Q: The target is a multiubiquitin domain-containing protein: MQHATNTDRAEPGHEGSGHQPPKSATIIINGRPKEVAAKDLSFVEIVRLAFDDAVFNDVTIYTITFKRGHGDKSEGTLVEGESVKVKEGMIFNVARTDKS

The starting nanobody, numbered sequentially along its chain, is: QVQLQESGGGLVQAGGSLRLSCAASGNTFSILTSGWYRQAPGKEREFVASITFGGNTYYADSVKGRFTISRDNAKNTVYLQMNSLKPEDTAVYYCAVAKGLIVDSEEYYQYWGQGTQVTVSS

Backbone model:
Amino acid sequence: MQHATNTDRAEPGHEGSGHQPPKSATIIINGRPKEVAAKDLSFVEIVRLAFDDAVFNDVTIYTITFKRGHGDKSEGTLVEGESVKVKEGMIFNVARTDKS
Amino acid sequence: QVQLQESGGGLVQAGGSLRLSCAASGNTFSILTSGWYRQAPGKEREFVASITFGGNTYYADSVKGRFTISRDNAKNTVYLQMNSLKPEDTAVYYCAVAKGLIVDSEEYYQYWGQGTQVTVSS
Repeated sequence: MQHATNTDRAEPGHEGSGHQPPKSATIIINGRPKEVAAKDLSFVEIVRLAFDDAVFNDVTIYTITFKRGHGDKSEGTLVEGESVKVKEGMIFNVARTDKS
Repeated sequence: QVQLQESGGGLVQAGGSLRLSCAASGNTFSILTSGWYRQAPGKEREFVASITFGGNTYYADSVKGRFTISRDNAKNTVYLQMNSLKPEDTAVYYCAVAKGLIVDSEEYYQYWGQGTQVTVSS
């Protein structure tokens, strides 16, 4: 199973500085609106928002593209181990492919 | 179904420390947010801290700098390290988890523990 982005910062014995909870934002994942109230979203979190039965193993491949992102990186691809800052109205497309 | 069991509460002198634990069992793979809430007698339950699956942490202003939330994914356990405790921290502390990423609104947390009492004497 693949670790989420930033797991090293969340493991026992290590803490980054915490944040005040942000206001909610609505994002679009695979055409569906999702309400989130978080500073950023990791690859794994976005996959699980798209597919609530998502598993992370060597057989299933997930790909993520996004639009209406923050600043100069308004669109692109999000890969494993990466995160993206939340912005109202961001659009994510998440694909799942199984190796059979 | 997720079951949550808190532990680590107790009586402590002001200025002391406690570490709360919340062990999760059952169908835990869907959890995206884990958090701690507290309720003092006669008051509404309030947000204390939360941690997301991706590792981001969030704190209420009243505990920031004194409390630290962390997790051990291998044990499905979330911790709340409480330092520099004050009598105002006296409350029942509840662990809660959610499938979503609304990190501080209790209405979005689907599963709750039974609570553990923390009492801070002056």

A: Every structure and binding effect here is a computational prediction, not a measurement.

Q: Is the binder swap F29R a gain, a loss or neutral for binding?

A: A predicted loss, so the starting design remains our template. F29, in CDR1, hydrogen-bonds through its backbone to target R48, whereas the mutant has no reliable pose. Arginine keeps that backbone but may be repelled by R48.

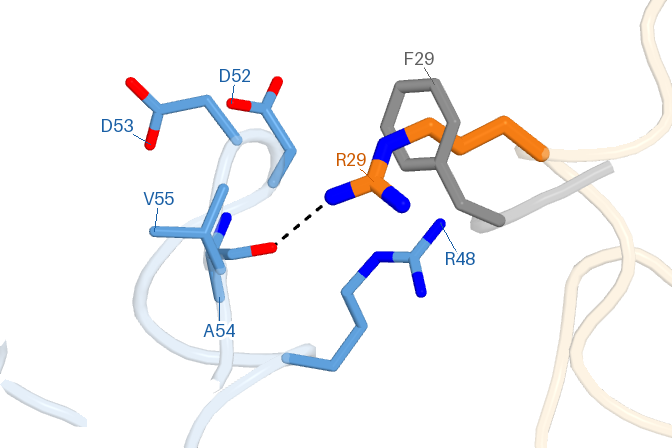
F29R, with the old side chain gray, the new one orange, and target residues including R48, D52 and A54 blue. In every panel, a dashed line is a polar contact in that particular model; the discussion ignores those that don't recur across predictions.

Q: What happens to binding with F29E?

A: It is predicted to weaken. The mutant cannot be placed with confidence, leaving the bond to target R48 uncertain. Since both charges fare worse, losing the hydrophobic ring is a likelier explanation than repulsion alone.

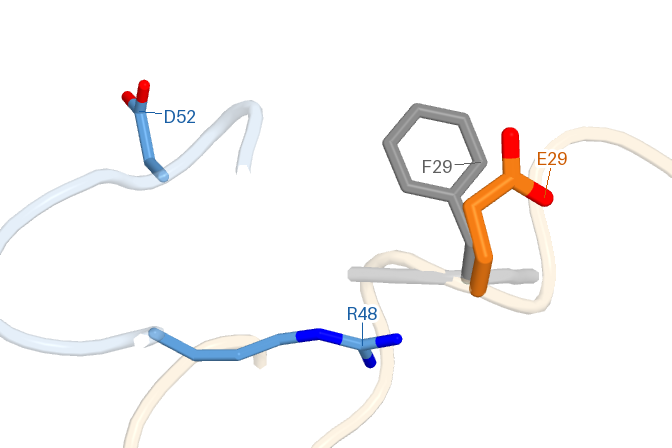
F29E overlaid on the template's pose, beside target R48 and D52.

Q: Does L101F make this a weaker binder?

A: Yes, it is predicted to be weaker. L101, in CDR3, rests against target V36, E45 and L49 and shares a backbone hydrogen bond with A37. No dependable pose emerges with phenylalanine, whose rigid ring may be too broad for this spot.

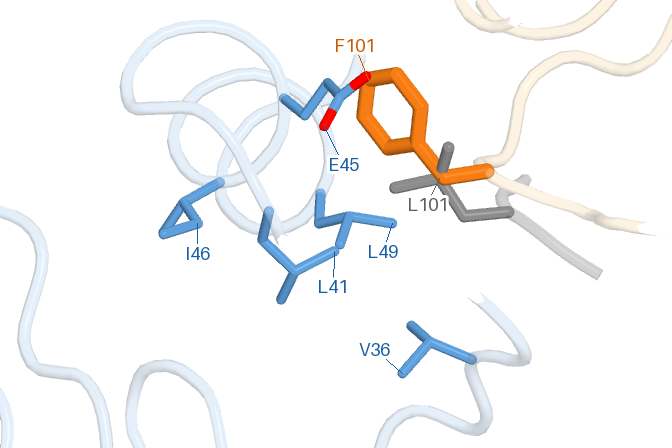
L101F overlaid on the template's pose, among target V36, L41, E45 and L49.

Q: What's the verdict on F29T, L101D and Y108N together?

A: Unfavourable, with far weaker predicted binding and no settled pose. The binder gives up its ring near target R48, its leucine against V36 and L49, and a CDR3 tyrosine that grazes E35. Burying aspartate beside target E45 is plausibly costly, but the swaps cannot be judged separately.

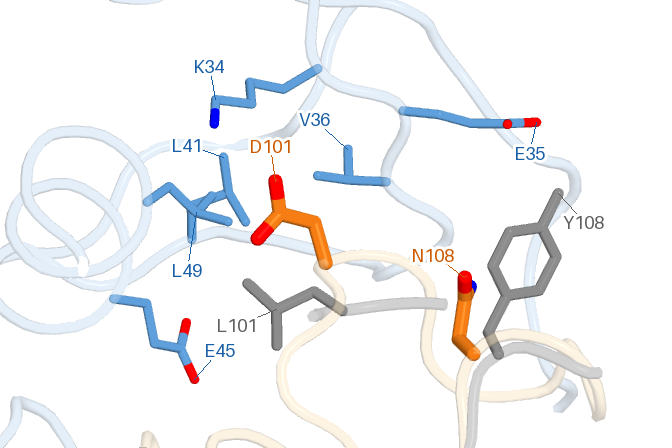
L101D and Y108N overlaid on the template's pose, near target E35, V36, E45 and L49.

Q: How would you label N56S with S105R and Q110D: gain, loss or neutral?

A: A predicted gain, and this mutant becomes the template. In CDR2, N56 only brushes target D40, while the shorter serine hydrogen-bonds to it. In CDR3, S105 has no lasting contact, while the long, positive arginine forms a salt bridge with target E35. Position 110 has no steady partner either way. Binder F53 also gains packing and a backbone hydrogen bond with target E45. Better pairing with these acidic residues probably helps, though no single swap can take the credit.

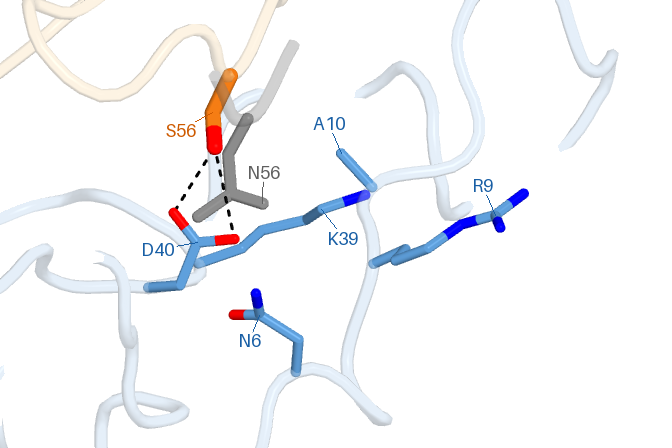
N56S, with target residues including K39 and D40.

Q: What happens if we go with Y58W, Y59L and Y108N?

A: Predicted binding gets much weaker. In CDR2, Y58 lies against target P21, P22, A38 and K39 and hydrogen-bonds to the K39 backbone. Tryptophan, bulkier and lacking the hydroxyl, touches only Q20 and the prolines. L59 loses the backbone pairing with target H19, and N108 loses the hydrogen bond that Y108 makes to target E35 in this template. Binder S56 and V103 also let go of target D40 and A37, suggesting that the disturbance spreads.

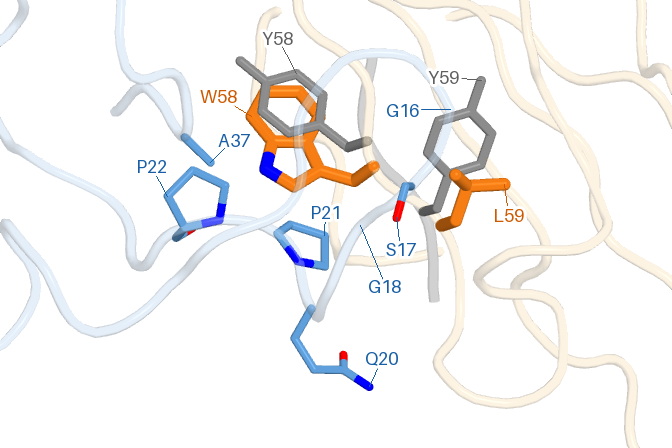
Y58W and Y59L, near target G18, Q20, P21 and P22.

Q: Does F29R weaken binding on this template?

A: Yes, and by a large predicted margin. Here F29 leans on target A54 as well as bonding to R48, and the arginine mutant has no trustworthy placement. The contacts gained elsewhere apparently do not make the ring dispensable.

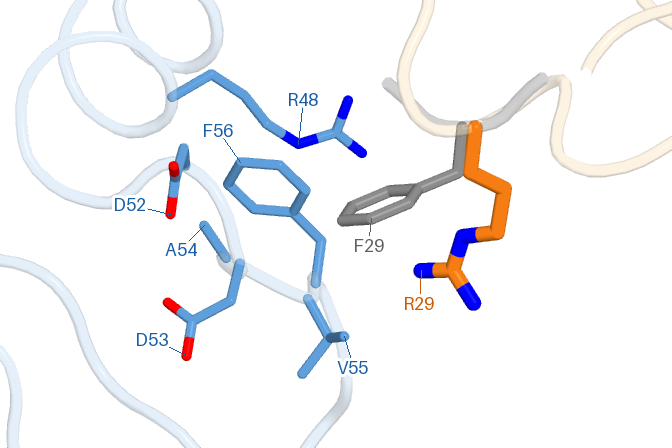
F29R, near target R48, D52, A54 and F56.

Q: What's the verdict on L101R?

A: Unfavourable, with far weaker binding expected. Leucine sits against target V36 and E45, while arginine yields no clear pose. Although E45 offers an opposite charge, the site seems to need a nonpolar side chain.

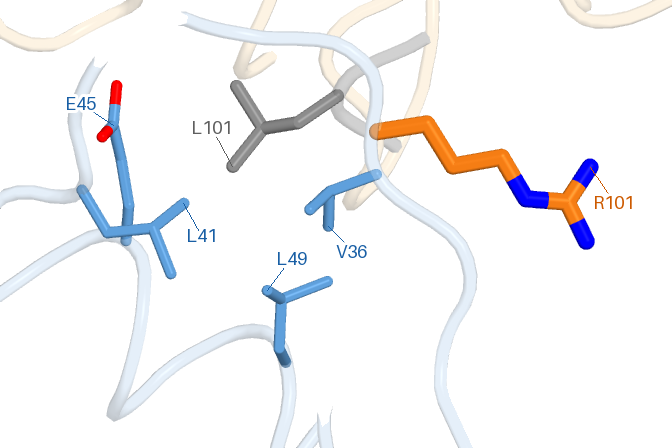
L101R overlaid on the template's pose, among target V36, L41, E45 and L49.

Q: Gain, loss or neutral for T52K?

A: A large predicted loss. T52, in CDR2, hydrogen-bonds to target E45, and the mutant's position is unresolved. Lysine is probably too long for a place where a short hydroxyl side chain already reaches its partner.

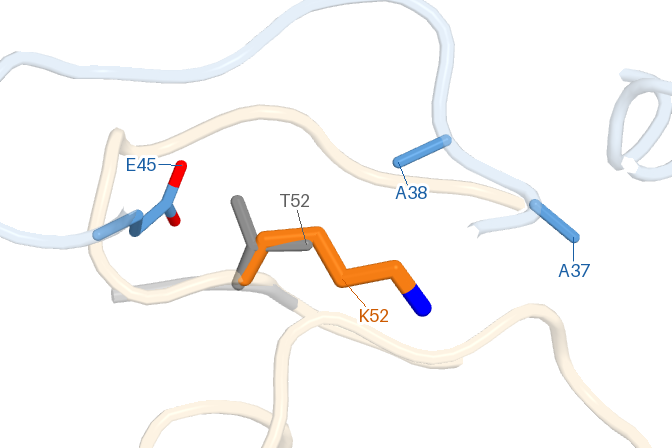
T52K overlaid on the template's pose, beside target A37, A38 and E45.

Q: What happens to binding with I31W, R105G and Y108F?

A: It drops sharply in the prediction, with no reliable pose. Glycine cannot make R105's salt bridge to target E35, and phenylalanine lacks Y108's hydroxyl for bonding to the same residue. Tryptophan adds bulk in CDR1, where I31 only skims target R48. Either the lost polar groups or crowding could be responsible.

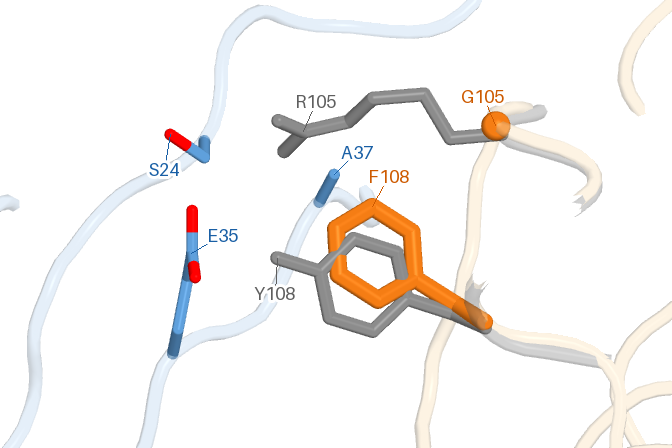
Y108F and R105G overlaid on the template's pose, near target S24, E35 and A37.

Q: Does Y108F alone make a weaker binder?

A: Not weaker, just about equivalent in the prediction, so the template keeps Y108. The hydrogen bond to target E35 fades to a light touch, and binder F53 stops packing against target R48. The hydroxyl appears dispensable, which points to I31W, R105G or the combination for the previous loss.

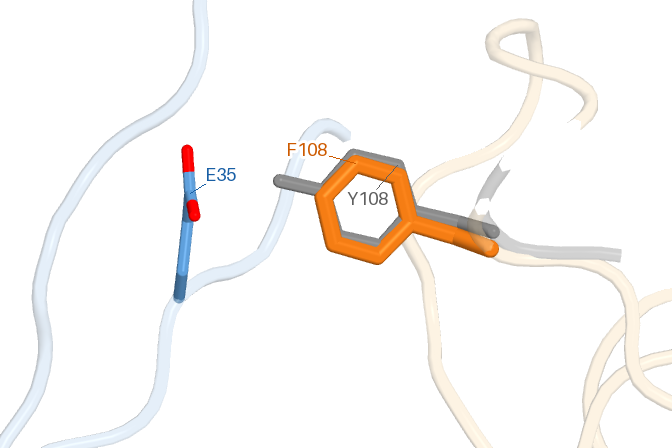
Y108F beside target E35.

Q: What's the verdict on G54S, S56N and R105K?

A: Unfavourable: modelled binding is far weaker, and the pose is uncertain. In the template, the G54 backbone in CDR2 bonds to target E45, S56 to D40, and R105 to E35. Serine may crowd the glycine's position, asparagine restores a residue that hardly engaged D40, and lysine has less reach than arginine. Their separate shares are unknown.

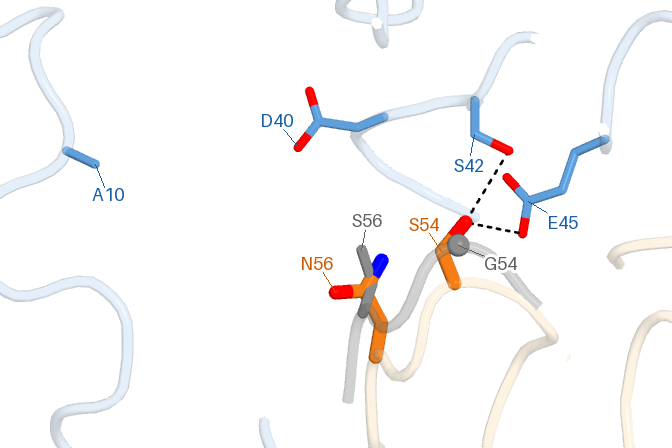
G54S and S56N, near target D40, S42 and E45.

Q: Which label fits F53Y, L101Y and D104I: gain, loss or neutral?

A: A large computed loss. In the template, F53 in CDR2 covers target V44, E45 and R48, L101 meets V36 and E45, and D104 in CDR3 touches P21. The mutant cannot be placed reliably. A ring at 101 is a reasonable suspect given L101F, but the other swaps may contribute.

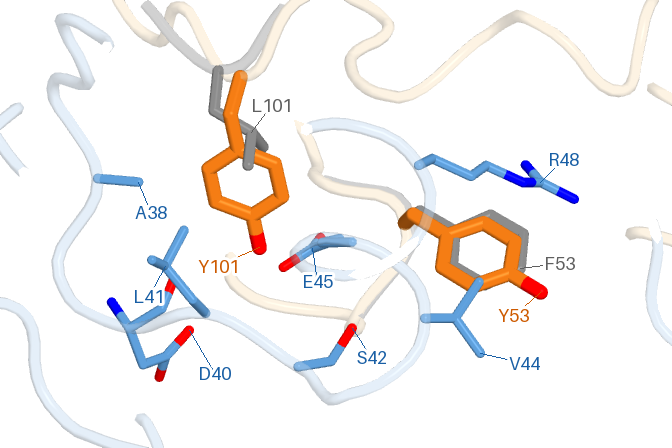
L101Y and F53Y overlaid on the template's pose, near target L41, V44, E45 and R48.

Q: What happens with F29Q, V103L and D104K?

A: Binding is expected to be much weaker, and no convincing pose appears. The swaps remove the ring against target A54, enlarge the CDR3 valine that packs and pairs backbones with target A37, and reverse a charge beside target P21. The result fits the other losses at binder position 29 without isolating that swap.

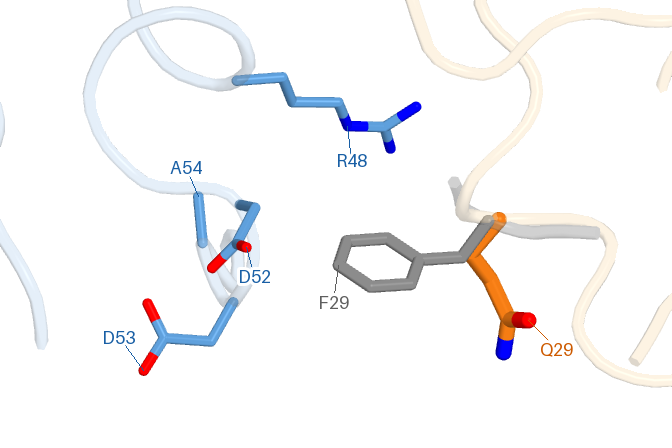
F29Q overlaid on the template's pose, near target R48, D52, D53 and A54.

Q: Does L101M make this a weaker binder?

A: Not weaker; it is predicted to be far stronger, and it becomes the template. Methionine keeps leucine's contacts with target V36 and E45 and the backbone bond to A37, and it also reaches L41. Its flexible, unbranched chain plausibly extends into a nonpolar recess that suits neither rings nor charges. Elsewhere, binder T57 gains a hydrogen bond to the target's G18 backbone, while binder F53 loses its packing against target R48.

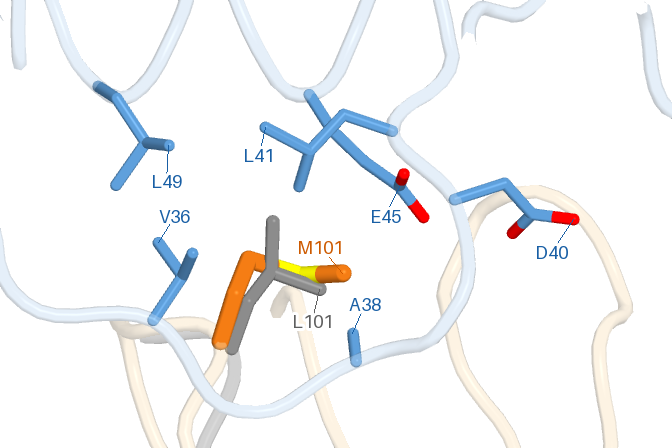
L101M, among target V36, L41, E45 and L49.

Q: What's the verdict on M101L, R105K and E107K?

A: Unfavourable, with far weaker predicted binding. Leucine touches target L49 in place of L41. R105 here bonds to target S24 and bridges to E35, but lysine holds neither despite its matching charge. Position 107, also in CDR3, has no stable contact before or after. Binder K64 gains a bond to the target's G18 backbone, and binder V103 loses contact with target A38. Undoing the methionine probably explains part of the drop, and R105K may add to it.

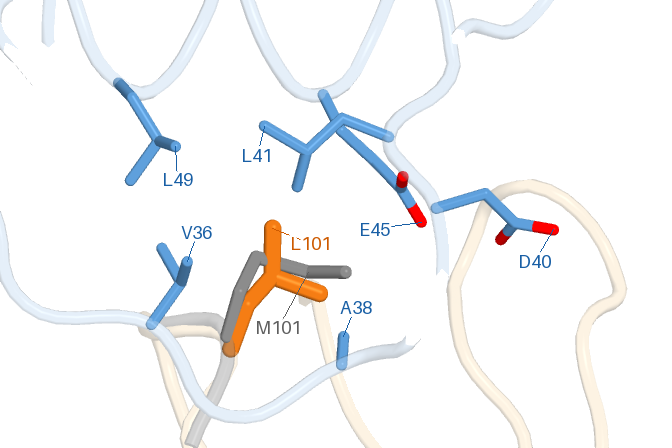
M101L, among target V36, L41, E45 and L49.

Q: Which design comes out best overall?

A: The one carrying N56S, L101M, S105R and Q110D. It is predicted to bind far better than the start, with moderate confidence in its interface: QVQLQESGGGLVQAGGSLRLSCAASGNTFSILTSGWYRQAPGKEREFVASITFGGSTYYADSVKGRFTISRDNAKNTVYLQMNSLKPEDTAVYYCAVAKGMIVDREEYYDYWGQGTQVTVSS

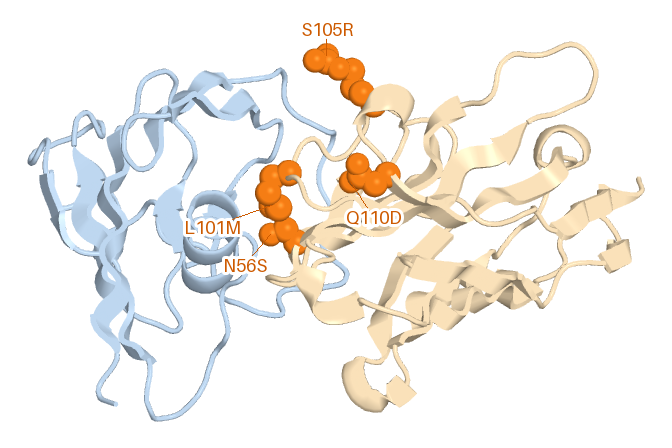
The final complex, with the target pale blue, the binder pale orange and the side chains changed from the start as orange spheres.

Q: What does this target want from a binder?

A: The predictions favor a flexible, nonpolar methionine at binder position 101, reaching target V36 and L41, with the backbones of 101 and 103 paired to target A37. They favor hydrophobic side chains along the target's helix: F29, L32 and F53. Binder Y58 covers target P21 and P22, while its neighbours pair backbones with target H19.

For the target's acidic residues, the favored design offers small T52 and G54 to E45, serine at 56 to D40, and arginine at 105 to E35. The evidence for 53, 54, 56, 58 and 105 comes only from combined swaps, L32 is never varied, and the Y108 hydroxyl looks optional.

The predictions argue against a charge at 29, a ring or charge at 101, and lysine at 52. An opposite charge near an acidic target residue seems to help only when the side chain also fits.